Side-Chain Changes in a Minibinder for a Brevundimonas Hpt Domain-Containing Protein

The starting design was a 69-residue minibinder that laid two helices against its target, an Hpt domain-containing protein from Brevundimonas. Every structure and binding outcome described here was predicted by computation, and none was measured.

Target sequence: MNDALEALRARFRERARADADKISRAIYDRDYEVLEQVVHGLAGAGGLFGYPALSEYALAIDAEFGAGNKPSDEALNRLVEIIRAESDLYS

Starting design: MSEPEEFEKNVKKVFKKMFSALSSKEEKKKLVKRFRSFVDEFVEEKGGSADALKVKRKIEKYMKELLKQ

The two are predicted to dock like this:
């Protein structure tokens, strides 16, 4: 087992849990700049450290931002659910 | 070892392993871009501290050197 890889995966899980909270607050605050930044980071790092479902969903939302659209609250809340399910499963 | 130094060590080790498994230069560049984003998040988490920025520079130099091969 690669101890370095697990250390980075653990760091990603901690960041993702904080990001879920950040997204939830940003939905309430209508802060789409924060939402775009956070979603973009999750899309990249999720795929890197073996969270493909999280990464795929984040990529879909990131693509809406890239098209100049605002993702729906429903899509953003679903991402939060996915993050929490995946980050808590391995803790 | 400090937390930034431990992060640097772990990132370099994992990056090298993943990088060595790729044969395409385009996929290697995509890997670099993903790791740069991950390192930028670490720097943000540390408030842009001098230690975090130093680690970022060292990791980026390391990745650039591997790309030259």
């Amino acid at each position: 087992m690669n101890d370095a890889l697990e250390a980075l995966r653990a760091r990603f899980r901690e960041r993702a849990r904080a990001d879920a909270d950040k997204i939830s607050r940003a939905i309430y605050d209508r802060d789409y700049e924060v939402l775009e930044q956070v979603v973009h980071g999750l899309a990249g790092a999720g795929g890197l450290f073996g969270y493909p479902a999280l990464s795929e969903y984040a990529l879909a939302i990131d693509a809406e931002f890239g098209a100049g659209n605002k993702p729906s609250d429903e899509a953003l809340n679903r991402l939060v659910e996915i993050i929490r399910a995946e980050s808590d499963l391995y803790s | 070892m400090s937390e930034p130094e431990e992060f640097e060590k772990n990132v370099k080790k994992v990056f090298k392993k993943m990088f060595s498994a790729l044969s395409s230069k385009e996929e290697k560049k995509k890997l670099v871009k993903r790791f740069r984003s991950f390192v930028d998040e670490f720097v943000e988490e540390k408030g842009g501290s001098a230690d975090a920025l130093k680690v970022k520079r060292k990791i980026e130099k390391y990745m650039k050197e591997l790309l030259k091969q």

On the binder's first helix, F7, N10, V11, K13 and V14 covered the target's A4, L5 and L8. On its second, R34 and F35 rested against target loop residue L48, while F38 reached target L8, R11 and F49. Binder E3 and E45 formed salt bridges with target R11, and binder E41 and E44 engaged target R15. Each variant below changed only the binder and was compared with the incumbent, the best design up to that point.

1. The first variant combined E3->M and F38->W. E3 had paired with target R11, and F38 had touched target L8, R11 and F49. Against the target, this form was predicted to perform far worse than the starting design. No reliable binding arrangement emerged. The lost charge, the bulkier ring or both could have been responsible.

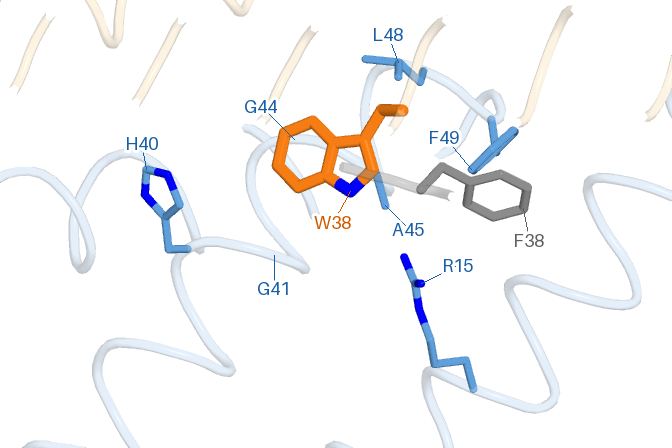
F38->W near target R15, A45, L48 and F49, with the old side chain gray, the new one orange and target residues blue. Dashes in these pictures mark polar contacts in a single prediction; the discussion ignores those that don't recur across predictions.

2. Next came N10->D, F35->W and S37->T. N10 had touched target A4 and L8, F35 had touched target L48, and S37 had no lasting contact. Together the changes strengthened the predicted interaction, and this variant became the incumbent. D10 kept the same neighbors, W35 spanned target L8, L48 and F49, and T37 met target G41. Binder M18 also reached target L48, and binder R34 gained hydrogen bonds to the backbone of target A43 and G44. Tryptophan's broad ring plausibly bridged the target's helix and loop, though no change was tested alone.

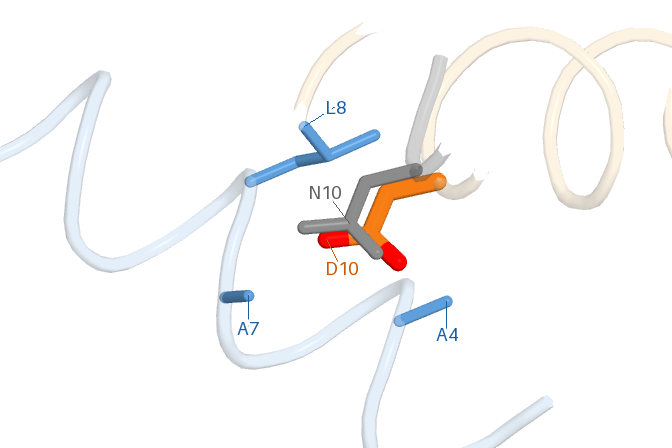
N10->D beside target A4, A7 and L8.

3. W35->I and E44->W replaced the ring lying on target L8, L48 and F49 and an acid paired with target R15. With these changes, the modelled binder appeared to bind far less tightly. It could not be placed with confidence, perhaps because isoleucine covered less nonpolar surface, or because tryptophan could not form the salt bridge.

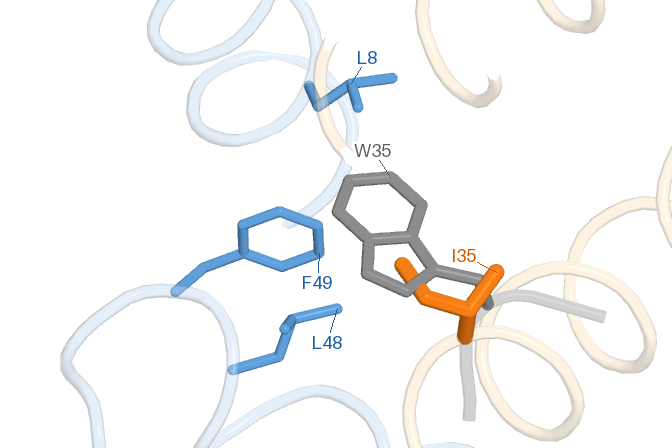
W35->I beside target L8, L48 and F49.

4. M18->G, L31->P and F42->I came together. M18 had leaned on target L48, L31 had only grazed it, and F42 had lain against target R11. Per the model, the combination probably lowered affinity sharply. The binder's position became uncertain. Glycine and proline both tend to destabilize helices, so the fold itself may have suffered.

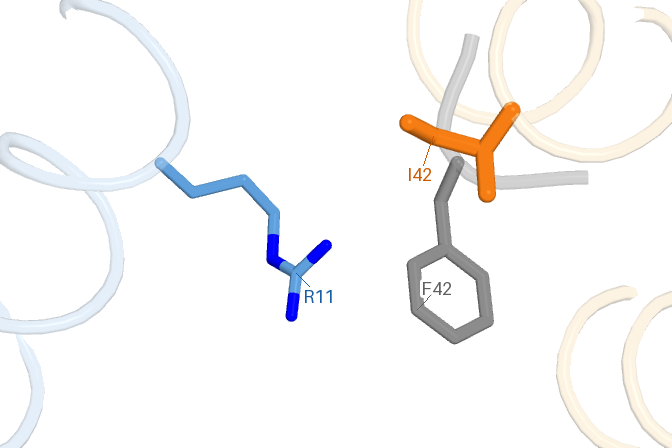
F42->I near target R11, with the variant laid onto the incumbent's pose.

5. K33->R exchanged one basic residue for another at a position with no persistent target contact. Against the target, this form was predicted to perform on a par with the incumbent, and it was not kept. R33 found no steady partner either, which probably explains the tolerance, although binder T37 and F38 lost touch with target G41 and A45, respectively.

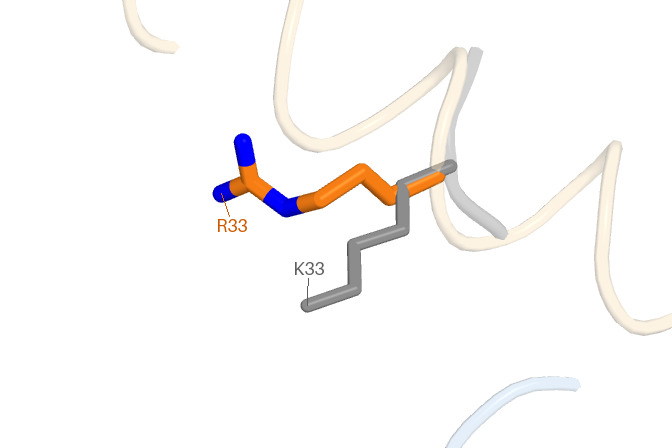
K33->R, with no target residue close enough to draw.

6. E3->L and E44->D altered the acids paired with target R11 and R15, respectively. The main finding was that they greatly weakened the predicted interaction. No dependable complex resulted. Leucine removed a charge and aspartate shortened the reach of another, so either arginine may have lost a partner.

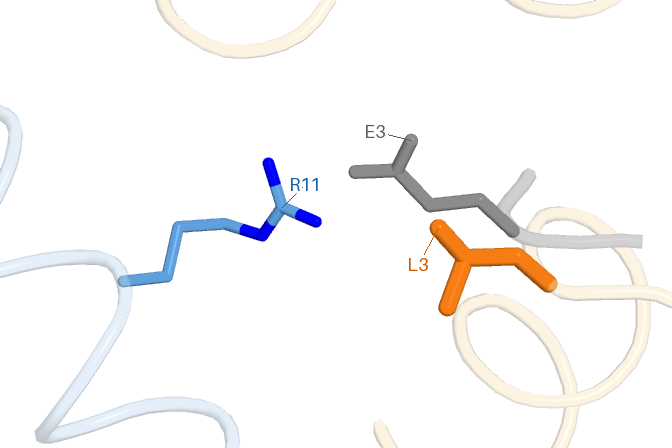
E3->L near target R11, with the variant superimposed on the incumbent's pose.

7. K13->W replaced a lysine that touched target M1. With this single change, the binder was predicted to bind much less tightly, and it had no well-defined position on the target. The modest original contact did not explain so large an effect.

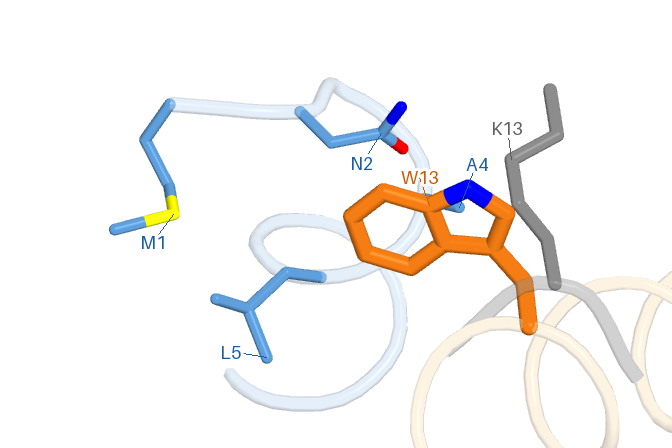
K13->W beside target M1, N2, A4 and L5.

8. This variant carried F7->W, V14->M and R34->V. F7 had touched target L8 and R11, and V14 had sat among target M1, A4, L5 and L8. R34 had contacted target A43, G44 and L48. Per the model, affinity probably fell steeply. No trustworthy placement was found. Larger side chains may have crowded the first helix's contact face, but their effect could not be separated from that of V34.

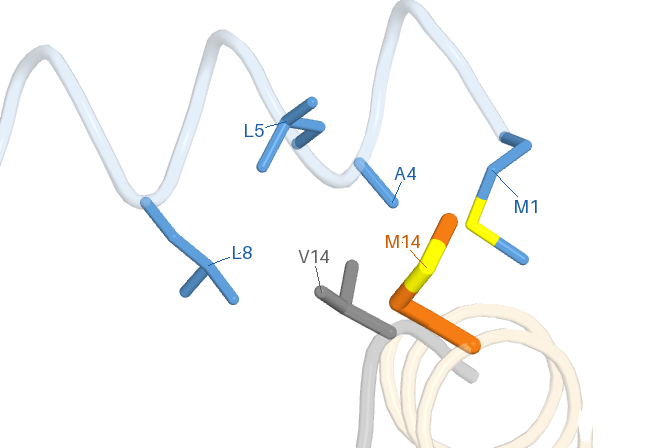
V14->M among target M1, A4, L5 and L8, shown in the incumbent's pose.

9. M18->L and W35->D changed two neighbors of target L48, with W35 also covering target L8 and F49. Against the target, this form performed far worse than the incumbent in the prediction. L18 still touched L48, joined by binder F15, but D35 made no lasting contact, and binder R34 lost its hydrogen bonds to the target backbone. A small acid is a poor match for a nonpolar patch, making D35 the likelier cause, though it was not isolated.

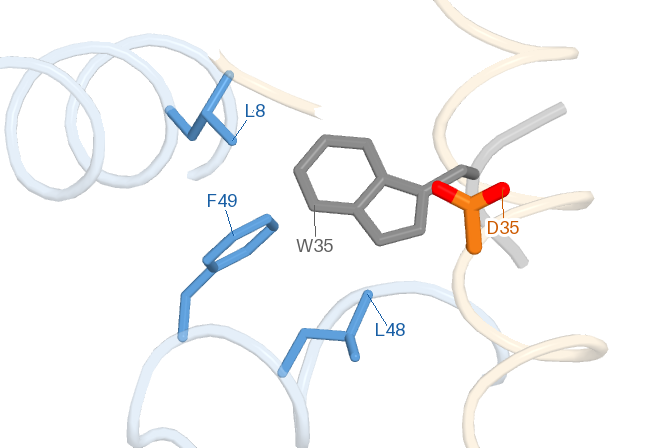
W35->D beside target L8, L48 and F49.

10. K17->L accompanied F38->Y. K17 had touched target M1, while F38 had nestled among target L8, R11, F12, A45, L48 and F49. The pair weakened the computed interaction. L17 stayed on M1, but Y38 lost L8, R11 and F12, and binder R34 and T37 also lost contacts. Tyrosine's hydroxyl may have fitted poorly in this largely nonpolar pocket, although L17 could have contributed.

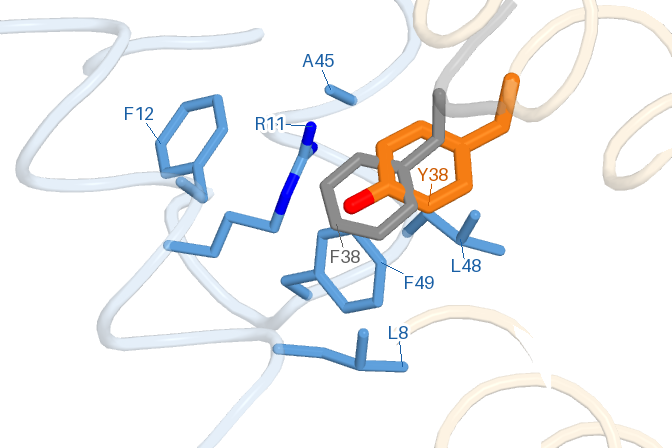
F38->Y among target L8, R11, F12, A45, L48 and F49.

11. E41->H and E45->K replaced two acids. E41 had lain against target R15 and made a backbone hydrogen bond with it, and E45 had paired with target R11 and R15. With these changes, the modelled binder appeared to bind less tightly. H41 touched R15 without the hydrogen bond, K45 paired with target E14 instead, and binder E44 lost its bridge to R15. The new ion pair apparently did not repay the losses around the arginines.

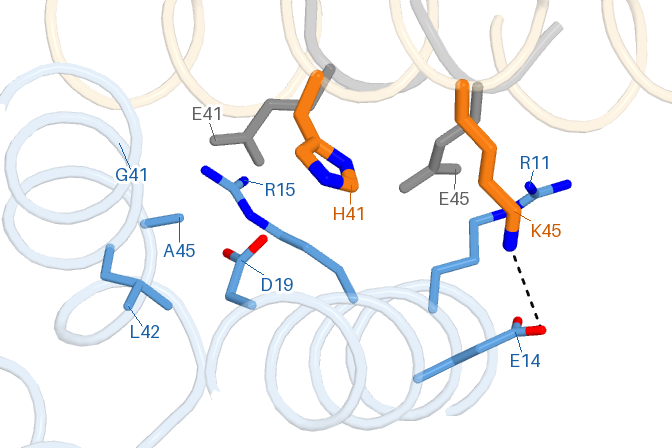
E41->H and E45->K near target R11, E14 and R15.

12. D10->N and W35->F restored two starting residues, alongside E41->D. On the target, D10 had touched A4 and L8, W35 had covered L8, L48 and F49, and E41 had engaged R15. Per the model, the set probably lowered affinity. N10 kept the same neighbors and D41 added a salt bridge to R15, but F35 reached only L48. This again suggested, without proving, that the larger ring mattered at position 35.

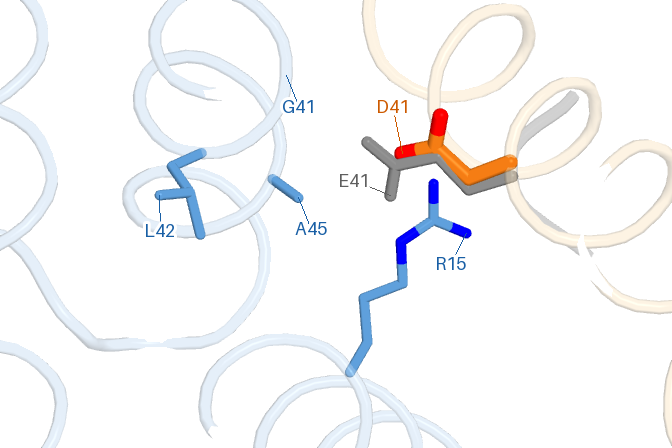
E41->D beside target R15, G41, L42 and A45.

13. D10->L, T37->Q and E45->Y followed. D10 had rested on target A4 and L8, T37 had met target G41, and E45 had bridged target R11 and R15. Against the target, this form was predicted to fare far worse than the incumbent. Its binding geometry was unresolved. The loss of acidic groups or a longer side chain against G41 might have been to blame.

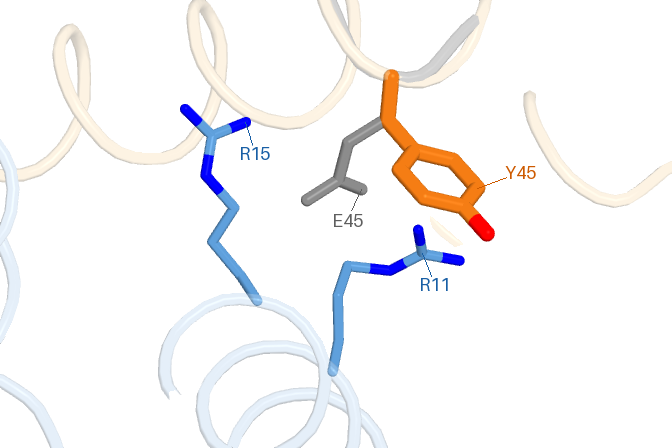
E45->Y near target R11 and R15, overlaid on the incumbent's pose.

14. R34->N, F38->V and E45->W were made together. R34 had bonded to the backbone of target A43 and G44, F38 had filled the pocket by target F12 and F49, and E45 had paired with target R11 and R15. The upshot was a much weaker predicted interaction, with no convincing docked structure. Valine probably underfilled the pocket and tryptophan offered no charge, but their shares in the loss were unknown.

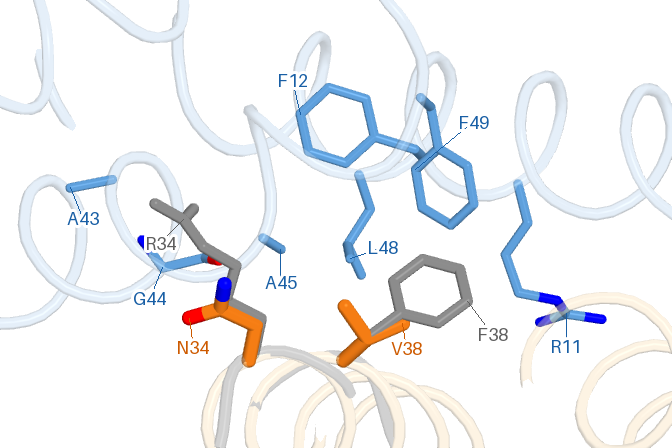
F38->V and R34->N near target F12, G44, L48 and F49, laid onto the incumbent's pose.

15. F38->W and E45->R again changed the pocket residue and the partner of target R11 and R15. With this pair, the binder was expected to bind far less tightly. The model could not settle on a placement. Arginine may have repelled the target's arginines, and tryptophan may have been too large, as suspected in the first variant.

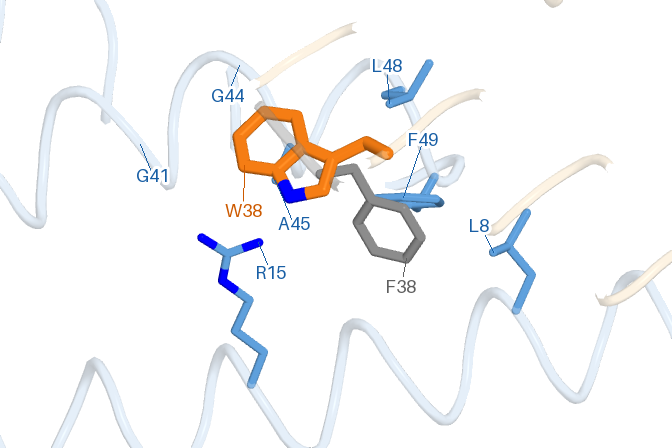
F38->W near target L8, R15, A45, L48 and F49.

16. K33->R returned with R34->Q. K33 had no regular partner, whereas R34 had hydrogen-bonded to the backbone of target A43 and G44 and touched target G44 and L48. Per the model, the pair probably boosted affinity, and this variant became the incumbent. R33 remained unengaged, and Q34 touched only L48. Since K33->R alone had been neutral, the gain likely depended on Q34. The contacts did not explain it, but the arginine's hydrogen bonds were evidently dispensable.

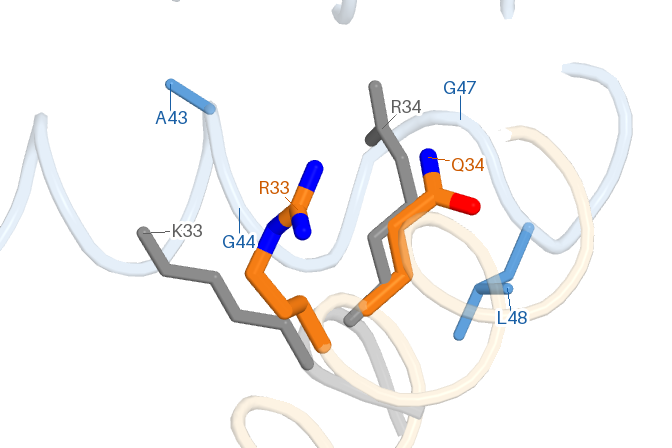
R34->Q and K33->R with target A43, G44, G47 and L48.

17. E41->M replaced the glutamate that lay against target R15 and made a backbone hydrogen bond with it. Against the target, this form was predicted to perform better than the incumbent, and it was kept. M41 preserved both interactions and also reached target G41 and A45, while binder E44 gained a salt bridge to target K22. Methionine's flexible, nonpolar chain probably suited the surface left open by the small glycine and alanine.

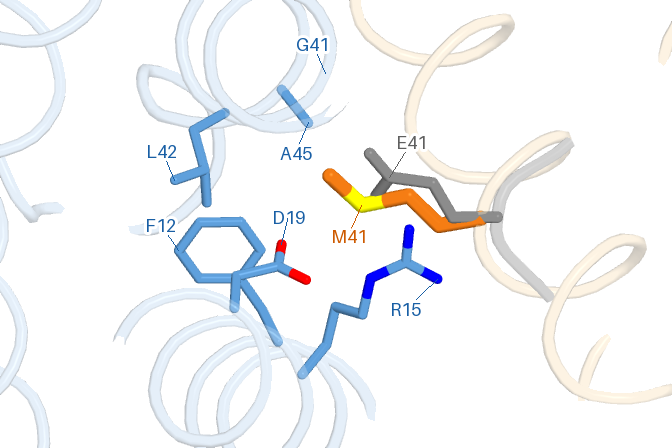
E41->M among target F12, R15, D19, G41, L42 and A45.

The best design overall was variant 17, which carried N10->D, K33->R, R34->Q, F35->W, S37->T and E41->M. It was predicted to bind far better than the starting design, with a confidently modelled interface.

Final design: MSEPEEFEKDVKKVFKKMFSALSSKEEKKKLVRQWRTFVDMFVEEKGGSADALKVKRKIEKYMKELLKQ

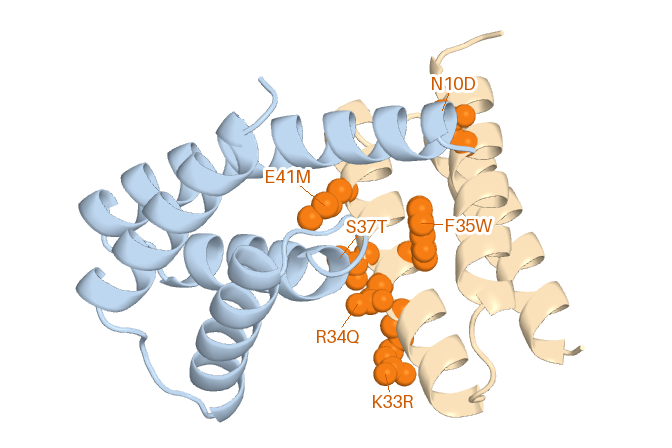
The whole final complex, with the target pale blue, the binder pale orange and side chains that differ from the start as orange spheres.

The predictions favored a nonpolar core over target L8, F12, L48 and F49, supplied by tryptophan at binder position 35 and phenylalanine at 38. Beside it, binder F7, V11 and V14 covered the helix around target L8, and binder T37 and M41 covered target G41 and A45. Methionine was preferred to glutamate at position 41, and glutamine apparently to arginine at 34. At the rim, the favored design kept glutamates at binder positions 3, 44 and 45 to meet target R11, R15 and K22.

The predictions argued against tryptophan at binder position 13. Less conclusively, since these changes came in groups, they also disfavored shrinking W35, replacing F38, removing or reversing the rim's negative charges, and putting glycine or proline into the helices. Overall, they favored close-fitting nonpolar side chains at the center and acids facing the target's basic edge.